Mutating a minibinder against a PaaI family thioesterase

The starting design is a 71-residue minibinder that lays one strand alongside a strand of its target, a PaaI family thioesterase from uncultured Christiangramia sp., and rests two helices on the surface nearby. All structures and binding outcomes here are computed, not measured.

Target: MYNFGFSVQPVRVLLPYREELVRDIRRSRWHGGVIDLIMDSVGGMVGIANFNSKEYKSATIDLRIHYLQGVKAFDLIVEGNLVHLGNRLMVTSMQAFQEGQLVAEGKVVYNIIKSKS

Starting design: DRELLKFLLKRAQASKNGDVEAEVDPDDPDVVRFRSGDNVAIVYMRNNQLFIILKGKTASLAEFFQIFKSL

Predicted starting complex, target first:
């Protein structure tokens, strides 16, 4: 019996800066595809943190990201929160910060695929 | 609350995929380290929030997150 409940939020992920994440070294900005991957993954982790527990899987249905500022060559913090948890759909929101400033935000919708044990 | 961390640790240790190793941090019993190849996730909870510090190669991050999501 797992006692996590569904109130574990935010899920906060620190991604240390690494040179290989930068698309254009002269501009010193993170590759956009990396940001998309991180947002999708953090949304999935919100699901893991908040499901009462048996094996479950999710599949991304929709990903929308707004890039508010260029993502610079600093560490990135992404916070994920649960927006909606239904029987078949989960909606999460993510906010990405650098140096205390919001640089991107996104919503990801997941189809919940429950495994039988 | 440490129940989520214990759950994740048990799932990683029982994983038959074989690529995710997990251990309690030797210096802090409230911290769990997950490793898959060159990627490491340092995971702990505070005030009902889950903190994850990710280290590793960019090319491997997608695979690491996928394994973690399937725990």

Binder residues N48, L50, I52 and L54, in and just before the fourth strand, make backbone hydrogen bonds with target Q9, P10, R12 and L14. The first helix meets target F4, V8, A49 and S53, and the second lies against target S41 and M45. Each candidate is made from the best design so far, called the parent.

1. Problem: Say we engineer D1S and I52V into the binder. D1 has no lasting target contact, while strand residue I52 touches target V13 and M45. Is the prediction a gain, a loss or no real change in binding? Solution: No real change, so the parent stays. V52 loses target M45 but retains V13 and its backbone hydrogen bonds, which may be all this position needs.

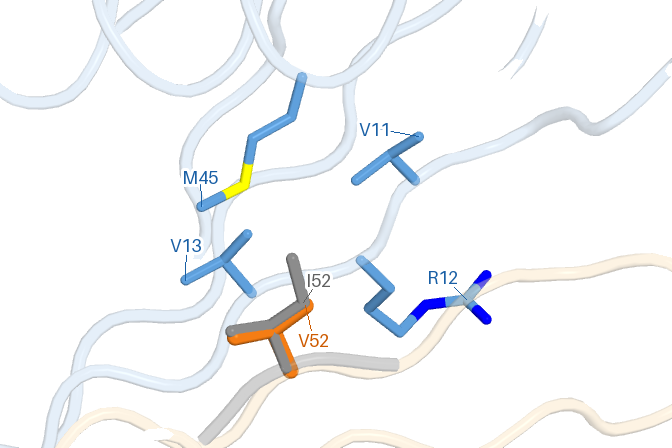
I52V beside target V11, R12, V13 and M45, with the old side chain gray, the new one orange and target residues blue. Throughout, dashed lines are the polar contacts of just the one model drawn; a bond that most other predictions lack is treated as absent in the text.

2. Problem: Binder loop residue T58 hydrogen-bonds to target R18, and K69, in the second helix, touches target S41. What happens to predicted binding if we go with T58I and K69V? Solution: It improves, and this becomes the parent. I58 trades the hydrogen bond for contact with target L21 and D24, while V69 sits against target S41, G44 and M45. Binder F7, L8 and I53 also pick up target I48, M45 and P16, respectively. Added nonpolar packing probably helps, though neither mutation can be credited alone.

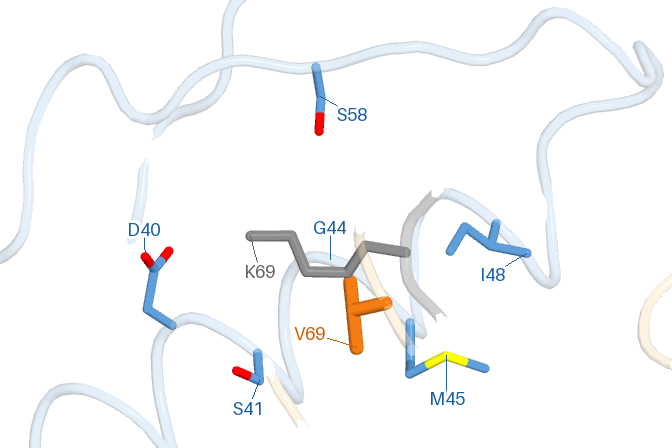
K69V with target S41, G44, M45 and I48.

3. Problem: Binder loop residue A59 makes no consistent contact, and F65, in the second helix, lies against target V13, S41, V42 and M45. Is the A59V, F65W candidate predicted to be the better binder? Solution: No, it is predicted to be far worse and is dropped. No reliable bound arrangement emerges. Tryptophan may fit this hydrophobic patch poorly, but A59V could also be responsible.

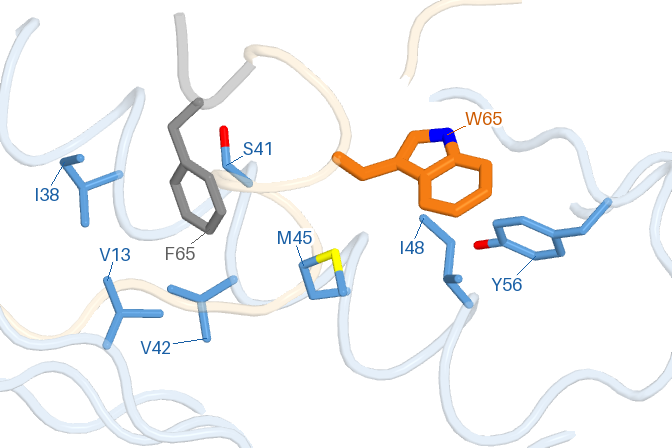
F65W overlaid on the parent's pose, near target V13, S41, V42 and M45.

4. Problem: Binder K10, in the first helix, has no regular partner, and A62, in the second, touches target L37. K10E with A62L: keep or toss, binding-wise? Solution: Either, as predicted binding is about the same, and the parent stands. L62 reaches target V34, L37 and I38, but binder F65 loses target V13, so the changes may offset each other.

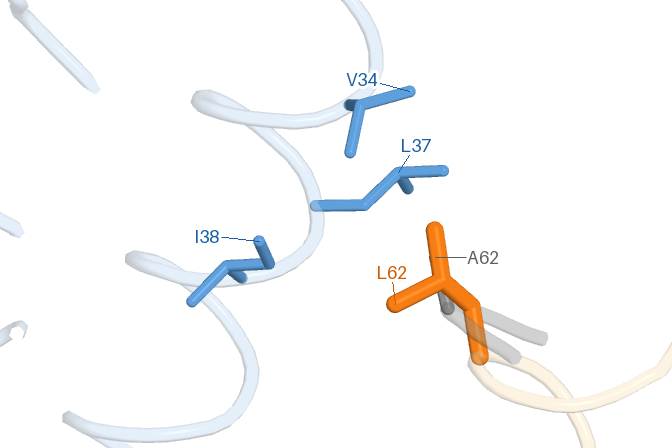
A62L with target V34, L37 and I38.

5. Problem: Say we introduce Q49S in the binder's fourth strand, where the glutamine rests on target P10. Gain, loss or no real change? Solution: A large predicted loss, so the parent stays. The candidate cannot be placed on the target with confidence. A shorter side chain might support the strand less well in this parent, but the contacts do not explain so large an effect.

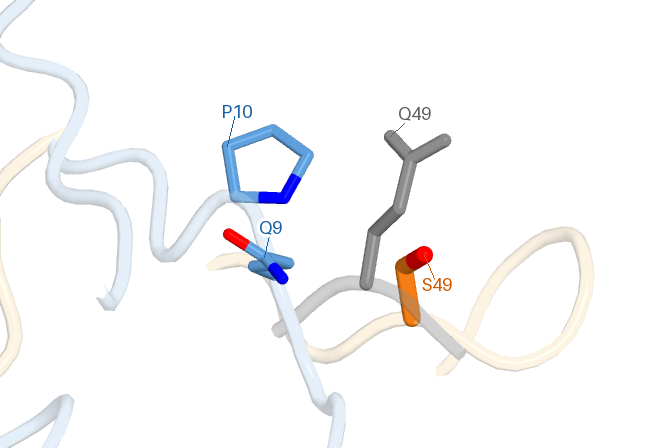
Q49S overlaid on the parent's pose, beside target Q9 and P10.

6. Problem: Binder L4, in the first helix, touches target A49, and strand residue F51 lies against target R12. What happens if we go with L4Y and F51Y? Solution: Predicted binding gets much weaker, and both are discarded. How this candidate would sit is uncertain. Extra bulk at position 4 or a poorly accommodated hydroxyl at either site could be the cause.

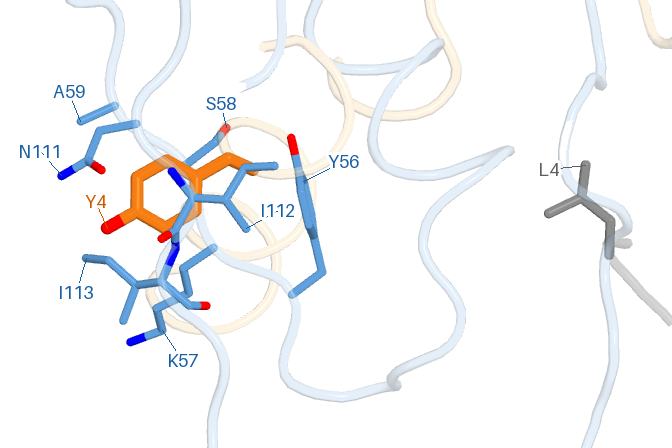
L4Y overlaid on the parent's pose, near target Y56 to A59 and N111 to I113.

7. Problem: Binder S60 sits in a loop without a stable target contact. Is the S60K candidate predicted to bind better? Solution: No, it is predicted to be worse and is set aside. K60 finds no partner either, so direct contacts offer no explanation. Altered loop shape or added positive charge might matter.

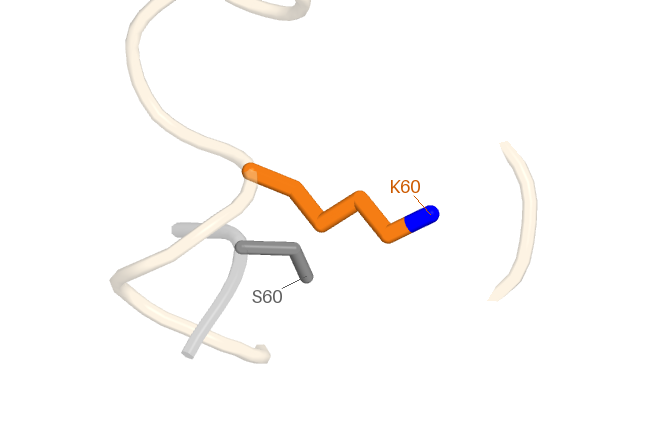
S60K, with no target residue close enough to be drawn.

8. Problem: The ring of binder F51 leans on target R12 along the paired strands. F51D: keep or toss? Solution: Keep; predicted binding improves, giving a new parent. D51 only grazes R12. Binder L4 gains target V8, while binder F7 loses target I48 and binder Q66 loses a hydrogen bond to target S41. A negative charge may suit the arginine's surroundings better than an aromatic ring, although no salt bridge is evident.

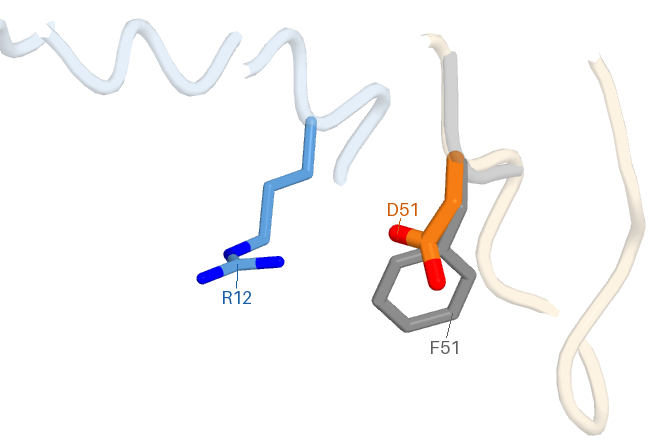
F51D beside target R12.

9. Problem: Say we make Q49S and F68L together. Binder Q49 now touches target P10 and R12, and F68, in the second helix, just brushes target M45. Gain, loss or no real change? Solution: A predicted gain, and both pass into the new parent. S49 retains only P10, L68 has no persistent contact, and binder L8 loses target M45, none of which explains the improvement. Since Q49S alone does badly in candidate 5, its effect seems to depend on F51D, F68L or both.

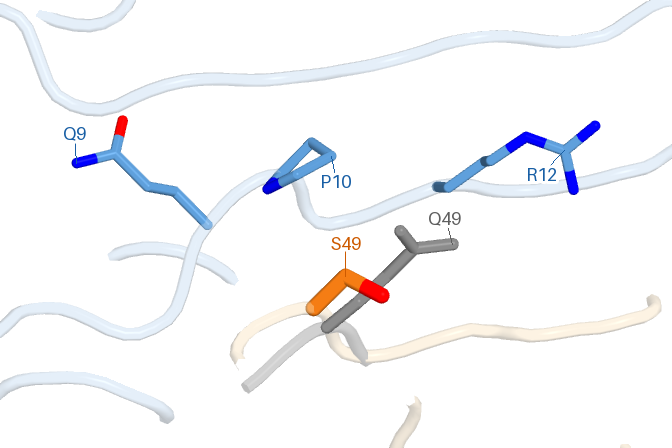
Q49S with target Q9, P10 and R12.

10. Problem: Binder strand residue L54 nestles against target V13 and L15, and L61, in the second helix, skims target L15. What happens with L54A and L61I? Solution: Predicted binding gets far weaker, and the parent stays. A54 retains the backbone hydrogen bond to target L14 but loses both side-chain contacts, while I61 settles against L15. Binder R11, L50 and F65 lose target I48, M45 and V42, respectively. Alanine probably leaves a hydrophobic gap, though L61I may contribute.

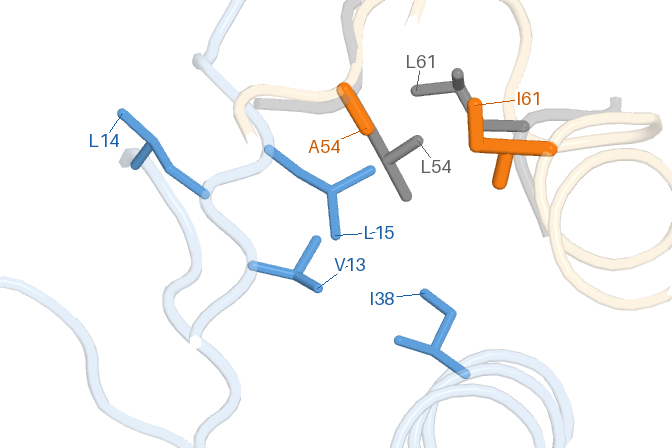
L54A and L61I with target V13, L14, L15 and I38.

11. Problem: Binder L54 covers target V13 and L15, and binder F65 spans target V13, S41, V42 and M45. Is the L54A, F65L candidate predicted to be the better binder? Solution: No, it is predicted to be much worse and is dropped. A54 holds only its backbone bond, and L65 reaches only S41. Binder Q66 gains a hydrogen bond to that serine as binder V69 loses touch with it. Shrinking both side chains likely uncovers the patch around target V13.

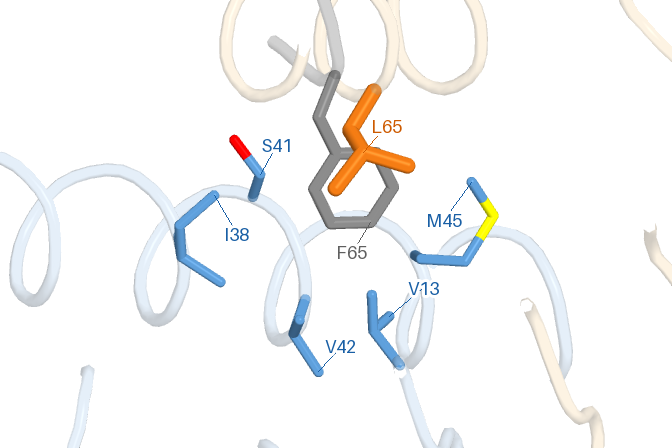
F65L with target V13, I38, S41, V42 and M45.

12. Problem: Binder F7, in the first helix, rests on target loop residues N52 and S53. F7H: keep or toss? Solution: Toss; predicted binding worsens sharply. H7 touches target F4 and S53, binder L4 gains target F4, and binder I52 gains target M45. These contacts do not account for the drop. Perhaps the smaller, more polar ring is costlier to bury or supports the helix less well.

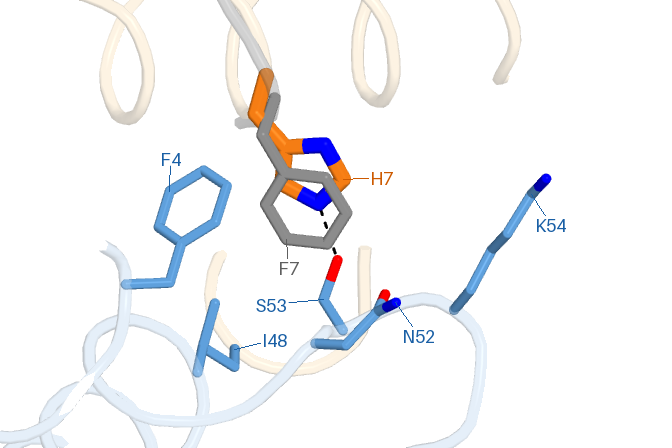
F7H with target F4, I48, N52, S53 and K54.

13. Problem: Say we combine F7H and L54A, changing the binder ring on target N52 and S53 and the leucine on target V13 and L15. Gain, loss or no real change? Solution: A large predicted loss, so neither is retained. H7 scarcely reaches S53, and A54 has only its backbone bond. Binder R11 exchanges target I48 for a hydrogen bond to S53, and binder M45 gains target V8. Binder L50 and F65 lose target M45 and V42, respectively. Packing appears looser, but F7H is damaging alone, so the share due to L54A is unclear.

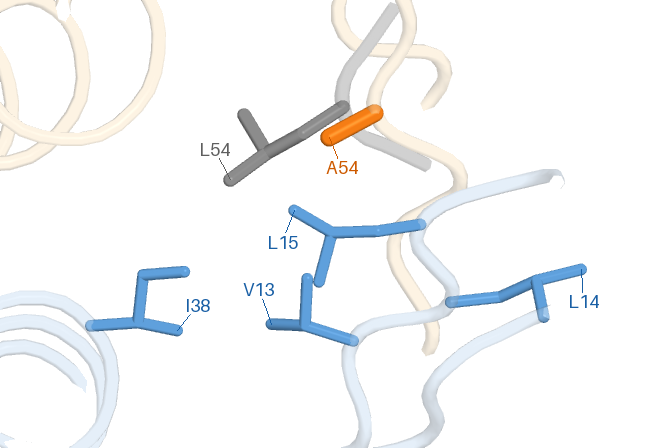
L54A with target V13, L14, L15 and I38.

14. Problem: The binder's own M45, in its third strand, lightly contacts target V8. What happens if we go with M45R? Solution: Nothing really; predicted binding is roughly unchanged, and the parent stands. R45 lies against V8, plausibly using its hydrocarbon stem while its charged tip stays in water.

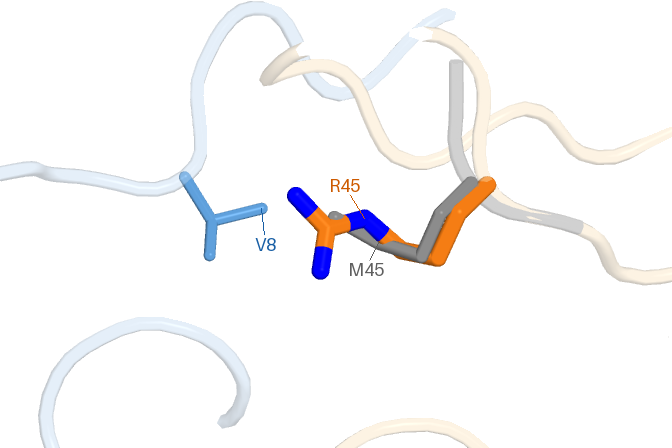
Binder M45R beside target V8.

15. Problem: In the binder's second helix, L61 grazes target L15, and F65 contacts target V13, S41, V42 and M45. Is the L61I, F65L candidate predicted to bind better? Solution: No, it is predicted to be far worse and is discarded. I61 meets L15 more fully and binder L68 gains target M45, but L65 touches only target I38 and S41. Binder F7, R11 and L50 lose target S53, I48 and M45, respectively. Leucine probably cannot replace the broad ring, although L61I may share the blame.

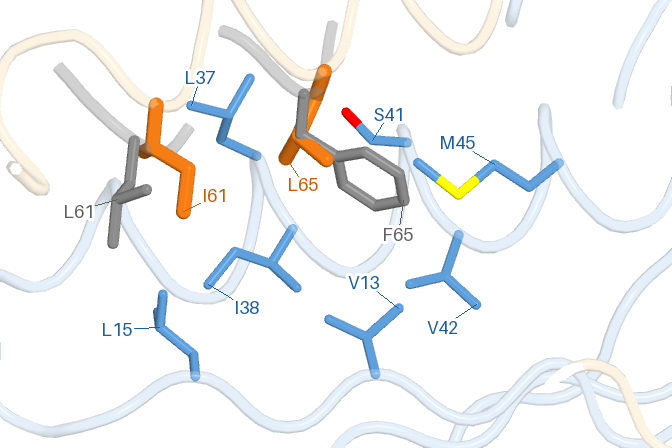
F65L and L61I with target V13, L15, I38, S41, V42 and M45.

16. Problem: Binder L54 touches target V13 and L15 while its backbone bonds to target L14. L54R: keep or toss? Solution: Toss; predicted binding worsens greatly. The candidate has no dependable placement on the target. Burying a charge among these nonpolar side chains is likely costly and may disturb the strand pairing.

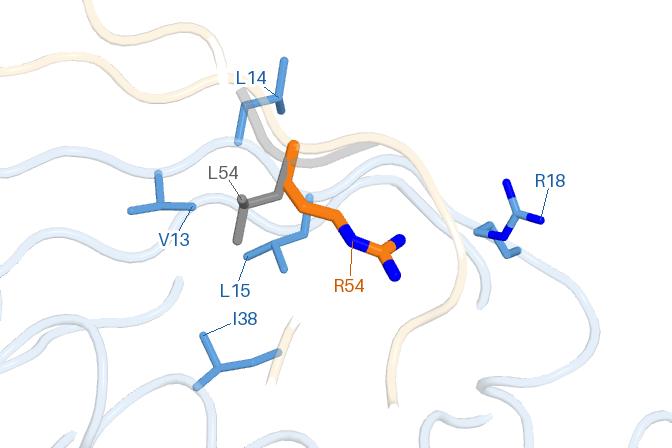
L54R with target V13, L14, L15, R18 and I38.

The best design overall is candidate 9, which carries Q49S, F51D, T58I, F68L and K69V. It is predicted to bind far better than the starting design, with a confidently modelled interface.

Final design: DRELLKFLLKRAQASKNGDVEAEVDPDDPDVVRFRSGDNVAIVYMRNNSLDIILKGKIASLAEFFQILVSL

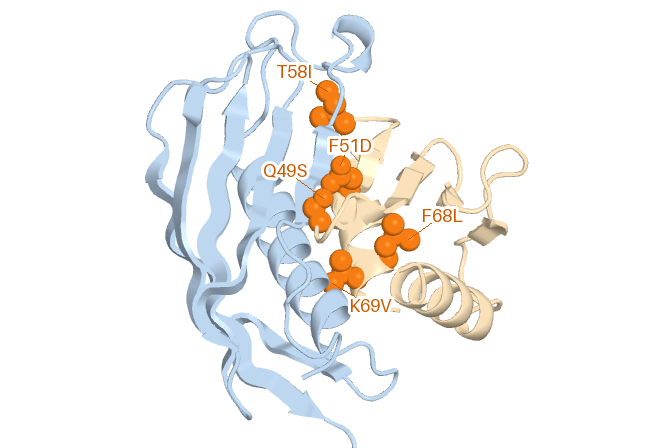
The whole final complex, with the target pale blue, the binder pale orange and side chains that differ from the start as orange spheres.

What does this target want from a binder? The predictions favor a strand that pairs with target Q9 to L14 and presents hydrophobic side chains, binder L50, I52 and L54, to target V11, V13 and L15. Beside it, they favor phenylalanine at binder position 65, spanning target V13, S41, V42 and M45, though that position is never changed alone. They also favor phenylalanine at binder position 7, against target N52 and S53, and the branched nonpolar pair I58 and V69, which end up on target L21 and W30 and on the target helix from S41 to I48, respectively.

Near target R12, aspartate is preferred to phenylalanine at binder position 51, while binder S49 is favored only in the company of D51 and L68. The predictions argue against arginine at binder position 54, histidine at 7 and lysine at 60. On the evidence of paired mutations, they also discourage alanine at 54, leucine or tryptophan at 65, isoleucine at 61, and tyrosines together at 4 and 51.